User: The target is the AgmX/PglI C-terminal domain-containing protein from Archangium.

Target sequence: VPPAAEPPSSIEEGEEPMPELPPGTWDPEEVRVALRAVQPLVRECLVDAALRHPGAQTVRLRFTLEARGERGGFQRPEVVESTLQDPFVLACLLDAFADTQFSAPPGKAPLTLTHPFHFRPRKDGGP

Starting nanobody, numbered sequentially along the chain: EVQLVESGGGLVQPGGSLRLSCAASGFTVSDYFVAWFRQAPGKEREGVSGINIGKGRTYYADSVKGRFTISSDNAKNTVYLQMNSLRPEDTAVYYCARPRLPNSRRRGYGYFAYWGKGTLVTVSS

In silico complex, binder last:
């Protein structure tokens, strides 16, 4: 019996292109590893947001990627722009970043990025 | 039995200050996210400030940043909201609340399972 399919998310998330990175720092795949590591926790927060806030929303976060040994983390996350007026959903996002570790190569200089999260509630309907 | 009891509300002039207290029983405040909400007449209840005591993290609605400070006294099992530079739009019933589970990151409104009865703050000339 094949494993059960993952249930569909209750939100639709927009795509954002990778920002241009400074030369000689983290490469794009290393940044993608970090963002993938935090994405499940971010999704939990955005599902909570969608329960109370209809329509398309954007939250833009600034954070610094830092490596220690072979582990990376997100330092000093902050909200720089938000269409949400819900401080506790924003608190959830900040904690998701602060609590997440990922695999990172040693010796990387800190890299500060601003990254948007675009989402809206998924409409459930059949044909 | 989990209980949250708010106190410290009252009538104050614009520009004034009040300190609200949320006395907790039946649980240890340092194990939970504890939040203040407020509800003005005819409006939806909105988040004001929250504290994760165990991780030392505090959060504020944009409308209150720089004016309100959330804190705790773990020995008294109590969370405080210091409100400075009060404005008429801060007039509301203020509620203390916590989520059902300890140490959860989920903080959507429906996740708060325990609420106090509220304390009225009126800011009026």
């Amino acid at each position: 019996v094949p494993p059960a399919a993952e249930p569909p998310s209750s939100i639709e998330e927009g795509e954002e292109p990778m920002p241009e990175l400074p030369p000689g720092t983290w490469d794009p795949e290393e940044v993608r590893v970090a963002l993938r590591a935090v994405q499940p926790l971010v999704r939990e927060c955005l599902v909570d947001a969608a329960l109370r806030h209809p329509g398309a929303q954007t939250v833009r976060l600034r954070f610094t990627l830092e490596a220690r040994g072979e582990r990376g983390g997100f330092q000093r996350p902050e909200v720089v722009e938000s269409t949400l007026q819900d401080p506790f959903v924003l608190a959830c996002l900040l904690d998701a970043f602060a609590d997440t570790q990922f695999s990172a190569p040693p010796g990387k200089a800190p890299l500060t990025l601003t990254h948007p999260f675009h989402f809206r509630p998924r409409k459930d309907g059949g044909p | 039995e989990v209980q949250l009891v708010e106190s410290g509300g009252g009538l104050v002039q614009p520009g004034g200050s009040l300190r609200l207290s949320c006395a907790a029983s039946g649980f240890t405040v340092s194990d939970y996210f504890v939040a203040w909400f407020r509800q003005a007449p005819g409006k939806e209840r909105e988040g004001v400030s929250g504290i994760n005591i165990g991780k030392g993290r505090t959060y504020y609605a944009d409308s209150v940043k720089g004016r309100f400070t959330i804190s705790s006294d773990n020995a008294k099992n109590t969370v405080y909201l210091q409100m400075n530079s009060l404005r008429p739009e801060d007039t509301a019933v203020y509620y203390c609340a916590r989520p059902r589970l300890p140490n959860s990151r989920r903080r959507g409104y429906g996740y708060f399972a325990y609420w106090g009865k509220g304390t009225l703050v009126t800011v009026s000339s």

Expert: All structures and outcomes here are computed, and none has been confirmed by experiment.

User: The first step is P99N, at a CDR3 proline with no steady target contact. True or false: the edit weakens predicted binding.

Expert: False; predicted binding improves, and this variant becomes the parent. Asn99 makes no steady contact either, but the pose shifts. Binder Asn52 gains a hydrogen bond to target Asp95, while framework Glu44 and Arg45 let go of target Arg52. Removing proline's rigid ring may let the loop settle differently.

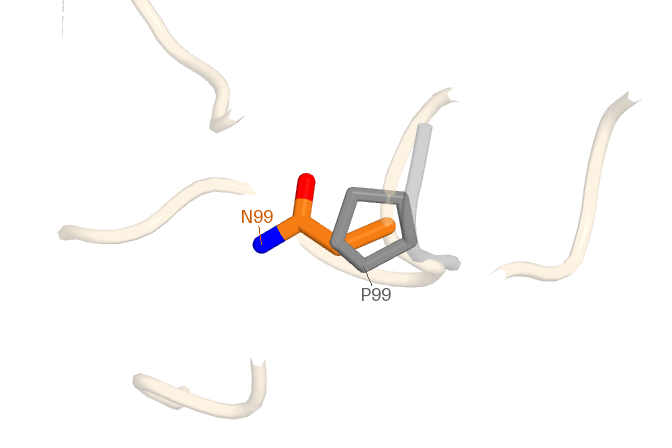
P99N, with the old binder laid onto the new pose, the old side chain gray, the new one orange and no target residue near enough to appear in blue. Dashes in these pictures mark polar contacts in a single prediction; a bond that most other predictions lack is treated as absent in the text.

User: In CDR3, Arg105 only grazes target Glu44. Does R105I retain, exceed or fall short of the parent's predicted binding?

Expert: It falls short, so the parent stays. Ile105 packs against target Leu41, Cys92, Asp95 and Ala96, but binder Asn52 loses its hydrogen bond to Asp95. In this setting, the added packing apparently fails to make up for what is lost.

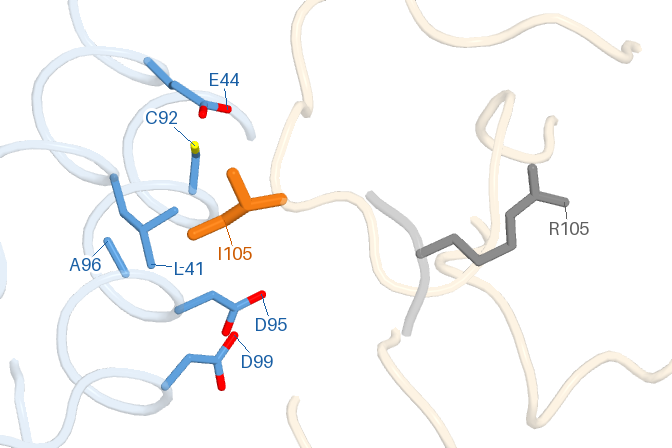
R105I near target Leu41, Cys92, Asp95 and Ala96, with the old binder overlaid on the new pose.

User: Phe33 in CDR1 rests on target Phe88, and the backbone of CDR3 Gly110 hydrogen-bonds to target Arg52. After F33Y/G110I, does the modelled binder hold on more or less avidly?

Expert: Much less avidly, it seems. Tyr33 touches target Phe88 and Ala91, while Ile110 lies against Phe88 and Cys92 in a shifted pose. Binder Asn52 and Tyr59 each lose a contact with target Asp95. Added bulk around Phe88 may be responsible, but the edits cannot be separated.

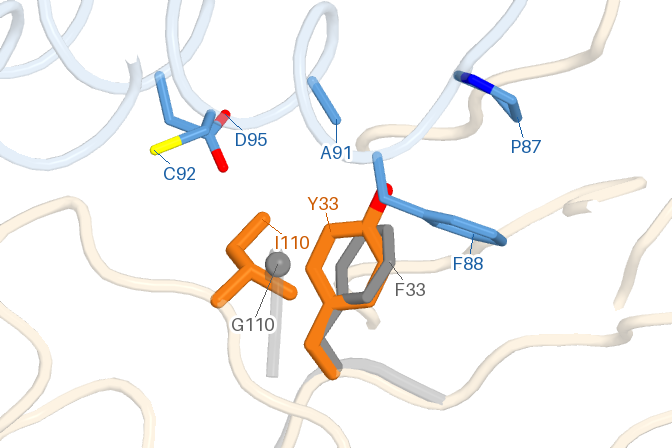
F33Y/G110I near target Phe88, Ala91 and Cys92, with the old binder overlaid on the new pose.

User: Next is R107Y/G110D. CDR3 Arg107 forms salt bridges with target Asp95 and Asp99 and a backbone hydrogen bond to Glu44, while Gly110 bonds to target Arg52. True or false: predicted binding drops.

Expert: False; it rises, and both edits carry forward. The pose shifts, with Tyr107 packing on target Phe88, Ala91 and Cys92 and hydrogen-bonding to Asp95. Asp110 meets target Leu51 and forms a salt bridge with Arg52. Binder Tyr109 leaves the patch Tyr107 now covers, and Arg105 pairs with target Asp99. A ring on a nonpolar surface and an acid beside an arginine could both help.

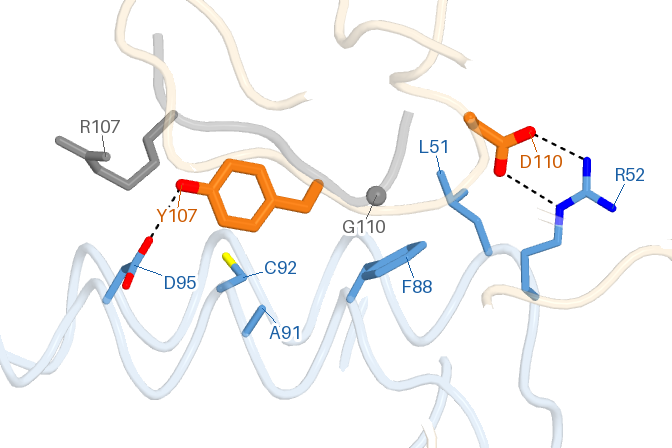
R107Y/G110D near target Leu51, Arg52, Phe88 and Asp95, with the old binder overlaid on the new pose.

User: Tyr107 now has that packing and hydrogen bond, and CDR3 Tyr111 leans on target Asp48. Is Y107F/Y111L predicted to match, beat or trail the parent?

Expert: It trails by a wide margin. Phe107 keeps the packing but has no hydroxyl to offer target Asp95, and Leu111 hardly reaches Asp48. The salt bridge from binder Asp110 to target Arg52 also goes. Stripping polar groups from beside two acids is a plausible cause, though neither edit is tested alone.

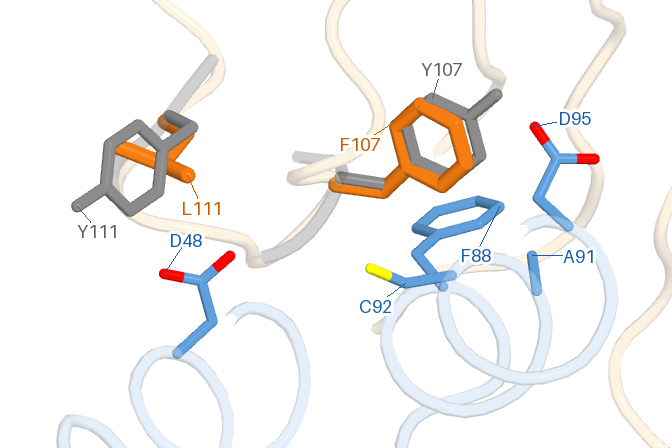
Y107F/Y111L beside target Asp48, Phe88, Ala91, Cys92 and Asp95.

User: Gly54 in CDR2 has no lasting contact with the target. After G54A, is predicted binding tighter or looser?

Expert: Apparently neither, and the parent is kept. Ala54 also stays clear of the target, and binder Arg105 loses only some packing against target Asp99. There seems to be room for a methyl group, but nothing for it to grip.

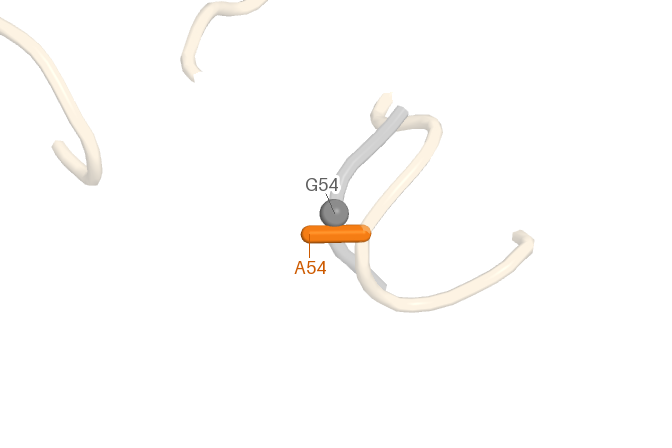
G54A, with no target residue close enough to draw.

User: Now take R105I/Y111N. Arg105 packs on target Asp95 and Asp99, forming a salt bridge with the latter, and Tyr111 rests on target Asp48. True or false: the variant is expected to bind less well.

Expert: False; it is expected to bind better and becomes the parent. Ile105 covers target Leu41, Cys92, Asp95 and Ala96, and Asn111 hydrogen-bonds to Asp48. R105I alone hurt earlier with the same packing, so either the rearranged loop now suits it or Asn111 supplies the gain.

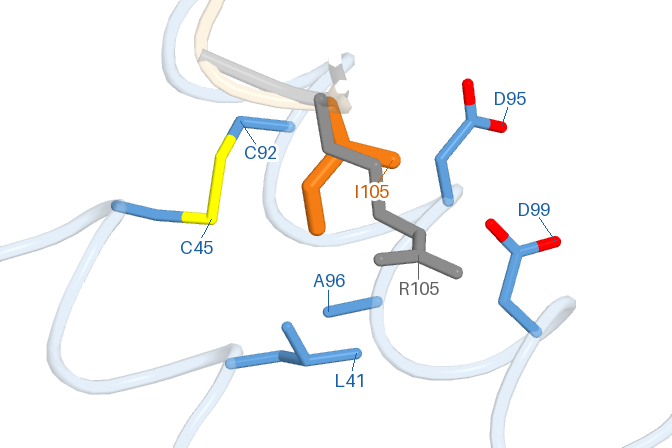
R105I among target Leu41, Cys92, Asp95, Ala96 and Asp99.

User: Phe33 sits on target Phe88, and Asp110 contacts target Leu51 and Arg52. Does F33P/D110G retain, exceed or fall short of the parent's computed binding?

Expert: It falls far short. Neither new residue keeps a steady contact, and binder Tyr107 loses its hydrogen bond to target Asp95 and its packing on Cys92. Giving up an aromatic contact and a salt bridge together probably loosens the surrounding interface.

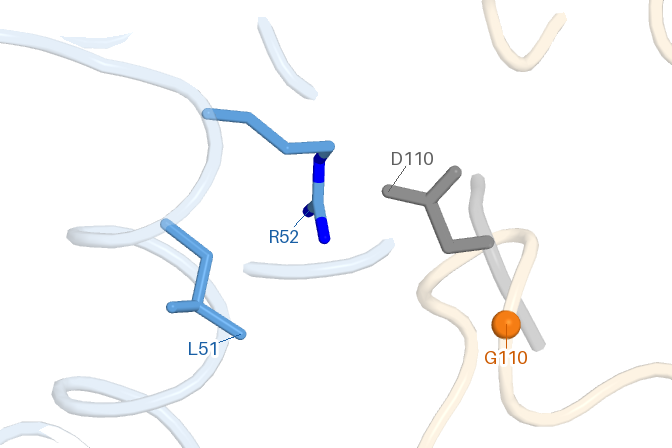
D110G beside target Leu51 and Arg52.

User: What about F33I alone, replacing that ring against target Phe88? Is the predicted grip more or less avid?

Expert: Far less avid. Ile33 makes no steady contact, binder Tyr59 comes off target Leu94, and binder Asn111 loses its bond to target Asp48. This single edit suggests that hydrophobicity is not enough here: the reach and flat face of phenylalanine seem to matter.

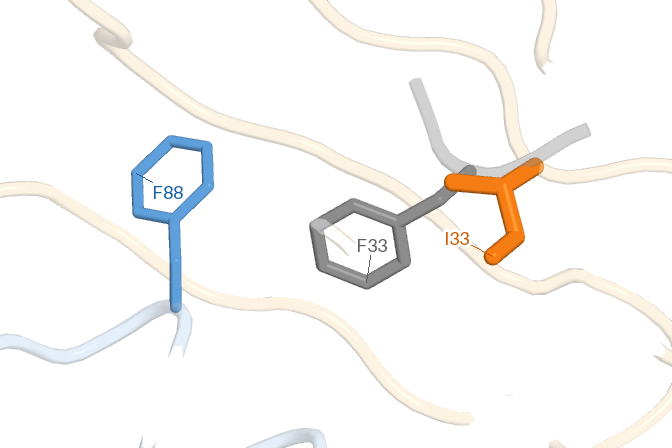
F33I beside target Phe88.

User: F33W/R57Y changes the same ring on target Phe88, along with CDR2 Arg57, which forms salt bridges to target Asp95 and Asp99. True or false: modelled binding suffers.

Expert: True, and severely. The prediction finds no reliable placement for the binder, so new contacts cannot be read. Tryptophan may be too large, and tyrosine cannot replace arginine's charge, but either edit could be responsible.

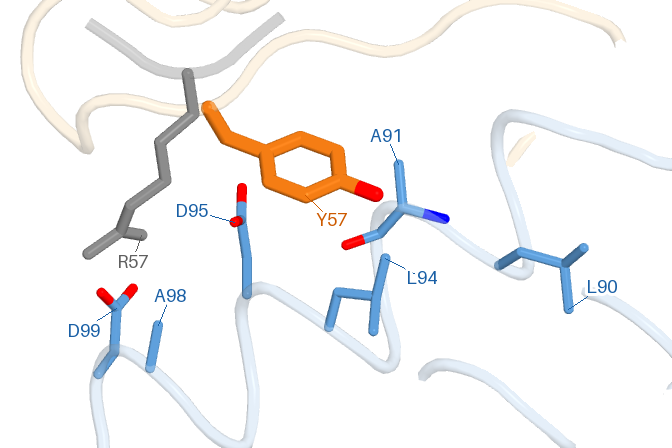
R57Y near target Leu94, Asp95 and Asp99, with the variant laid onto the parent's pose.

User: Ile105 covers target Leu41, Cys92, Asp95 and Ala96, and Asn111 bonds to target Asp48. Where does I105R/N111G stand against the parent in predicted binding?

Expert: It falls short. Arg105 regains the salt bridge to target Asp99 and keeps much of the packing, but misses Cys92. Gly111 makes no steady contact, and binder Arg106 and Asp110 lose packing on target Glu44 and Leu51, respectively. The restored charge pair seems too little to offset these losses.

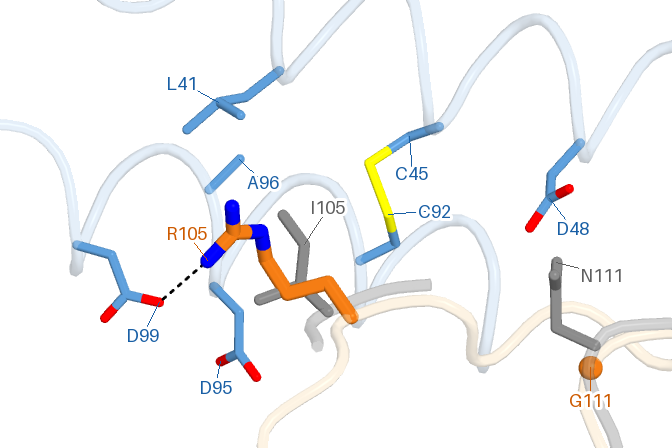
I105R/N111G near target Leu41, Asp48, Cys92 and Asp99.

User: In CDR3, Gly108 just brushes target Asp48 and Val89, and Tyr109 lies against target Arg52. After G108P/Y109R, does the model bind more or less avidly?

Expert: Much less avidly, by prediction. Pro108 has no steady contact, and Arg109 only skims target Asp48. The pose shifts, costing binder Arg57 and Tyr59 their packing on target Asp95. Proline may distort the loop, or the new positive charge may be unwelcome near target Arg52.

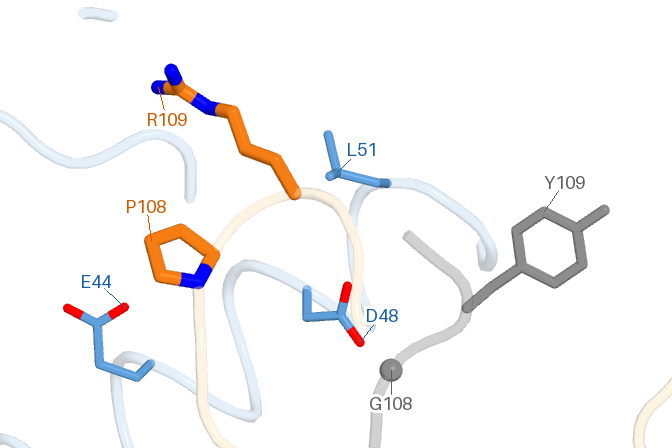
G108P/Y109R near target Glu44, Asp48 and Leu51, with the old binder overlaid on the new pose.

User: Y109M changes only the tyrosine lying against target Arg52. True or false: predicted binding declines.

Expert: False; it is about the same, so Tyr109 stays. Met109 also packs on target Arg52, although binder Asp110 slips off target Leu51. An uncharged side chain long enough to lie along the arginine appears sufficient, with or without a ring.

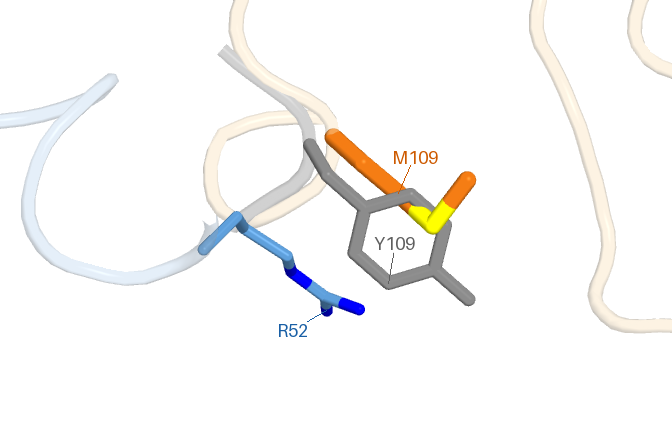
Y109M beside target Arg52.

User: Consider I105F/Y107W. Ile105 sits on the target patch around Leu41, while Tyr107 packs around target Phe88 and bonds to Asp95. Does computed binding hold, rise or fall?

Expert: It falls sharply. Phe105 touches target Leu41, Asp95, Ala96 and Asp99 but not Cys92, and Trp107 has no steady contact. Binder Arg106 also loses its salt bridge to target Asp48. The two larger rings probably fit poorly so close together, though the share due to each is unknown.

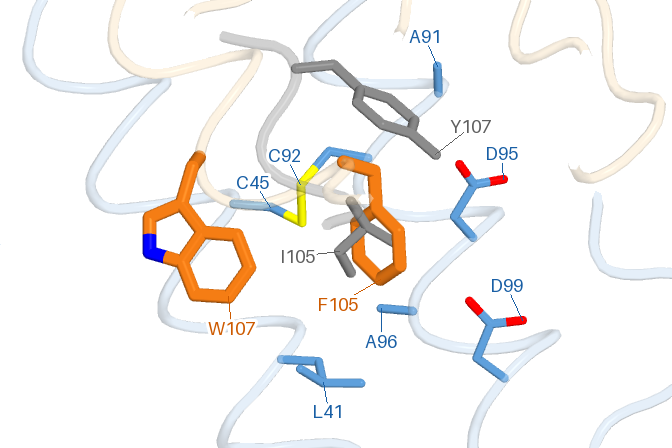
I105F/Y107W near target Leu41, Cys92, Asp95 and Ala96.

User: Asp110 touches target Leu51 and pairs with Arg52, and Asn111 bonds to target Asp48. After D110G/N111S, is binding expected to be more or less avid?

Expert: Less avid, it seems. Gly110 loses both contacts, and the shorter Ser111 scarcely reaches target Asp48. Other contacts hold, so the cost is probably local. The drop is smaller than with F33P/D110G, consistent with Phe33 mattering greatly.

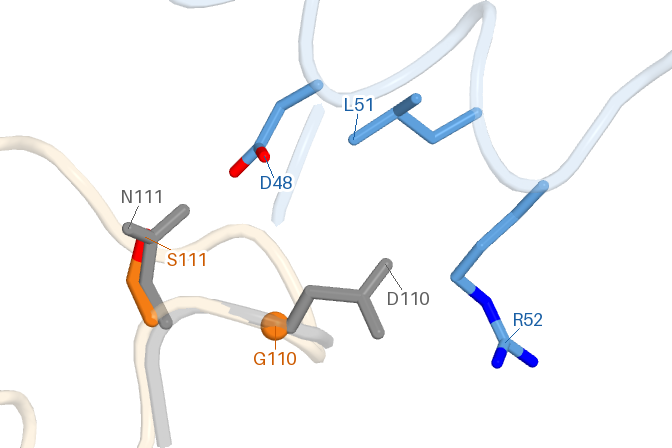
D110G/N111S beside target Asp48, Leu51 and Arg52.

User: In CDR2, Asn52 now only grazes target Asp95, while Arg57 pairs with both Asp95 and Asp99. True or false: N52L/R57L lowers predicted binding.

Expert: True, by a large amount, and no dependable pose emerges. Leucines can offer neither charge nor side-chain hydrogen bonds to those target acids, a likely explanation, although the two edits are not separated.

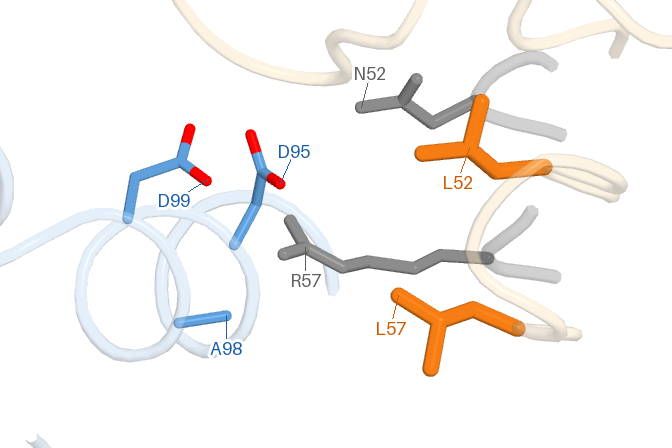
N52L/R57L near target Asp95, Ala98 and Asp99.

User: R57F/D110R changes the binder's partners for target Asp95 and Asp99 and for target Arg52. Does it retain, exceed or fall short of the parent's predicted binding?

Expert: It falls far short, again without a trustworthy pose. Phe57 cannot form salt bridges, and Arg110 would face a like charge on target Arg52. Every variant lacking Arg57 fares badly, but each carries a second edit, so its importance remains an inference.

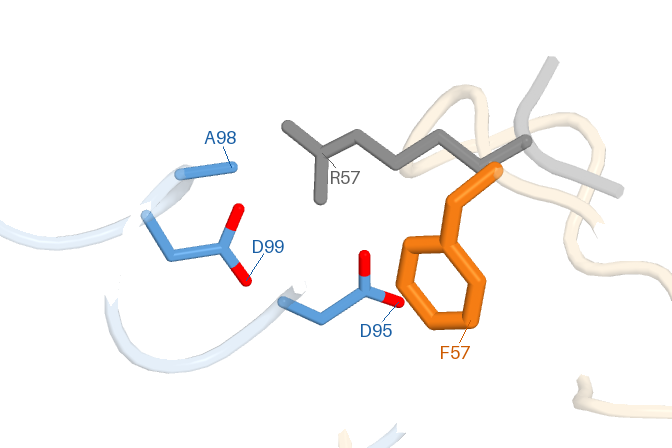
R57F near target Asp95, Ala98 and Asp99, with the variant laid onto the parent's pose.

User: Which design is best overall, and what does this target want?

Expert: The best carries P99N/R105I/R107Y/G110D/Y111N. It has a confidently modelled interface and is predicted to bind far better than the start.

Its sequence is: EVQLVESGGGLVQPGGSLRLSCAASGFTVSDYFVAWFRQAPGKEREGVSGINIGKGRTYYADSVKGRFTISSDNAKNTVYLQMNSLRPEDTAVYYCARNRLPNSIRYGYDNFAYWGKGTLVTVSS

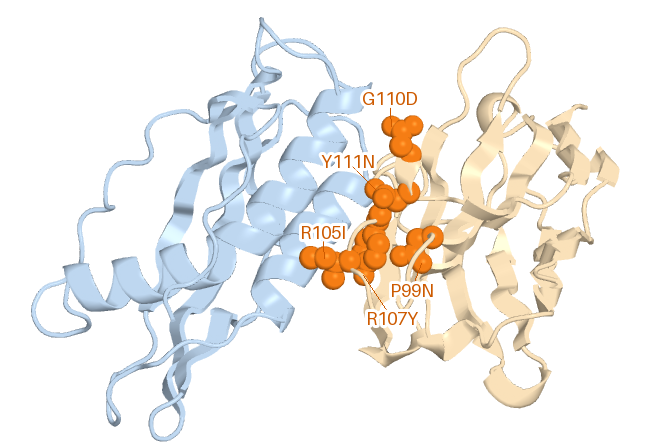
The final complex, with the target pale blue, the binder pale orange and the changed side chains as orange spheres.

The predictions favor nonpolar cover for the target's helical surface around Phe88. Binder Phe33 has the clearest support there, and Ala35, Phe37 and Phe112 add contacts that no edit tests. Binder Tyr107 packs on the same surface while hydrogen-bonding to target Asp95, and Ile105 suits the patch near target Leu41 in the final loop.

Around that core, they favor matched polar partners: binder Arg57 and Tyr59 for target Asp95, Lys55 and Arg57 for Asp99, Arg106 and Asn111 for Asp48, and Asp110 for Arg52. Binder position 99 does better with asparagine than proline, while 54 tolerates alanine and 109 methionine.

They disfavor replacing Phe33 and, judging from paired edits, losing the charge at 57, removing or reversing it at 110, dropping the polar groups at 107 and 111, enlarging 105 and 107 together, or combining proline at 108 with arginine at 109.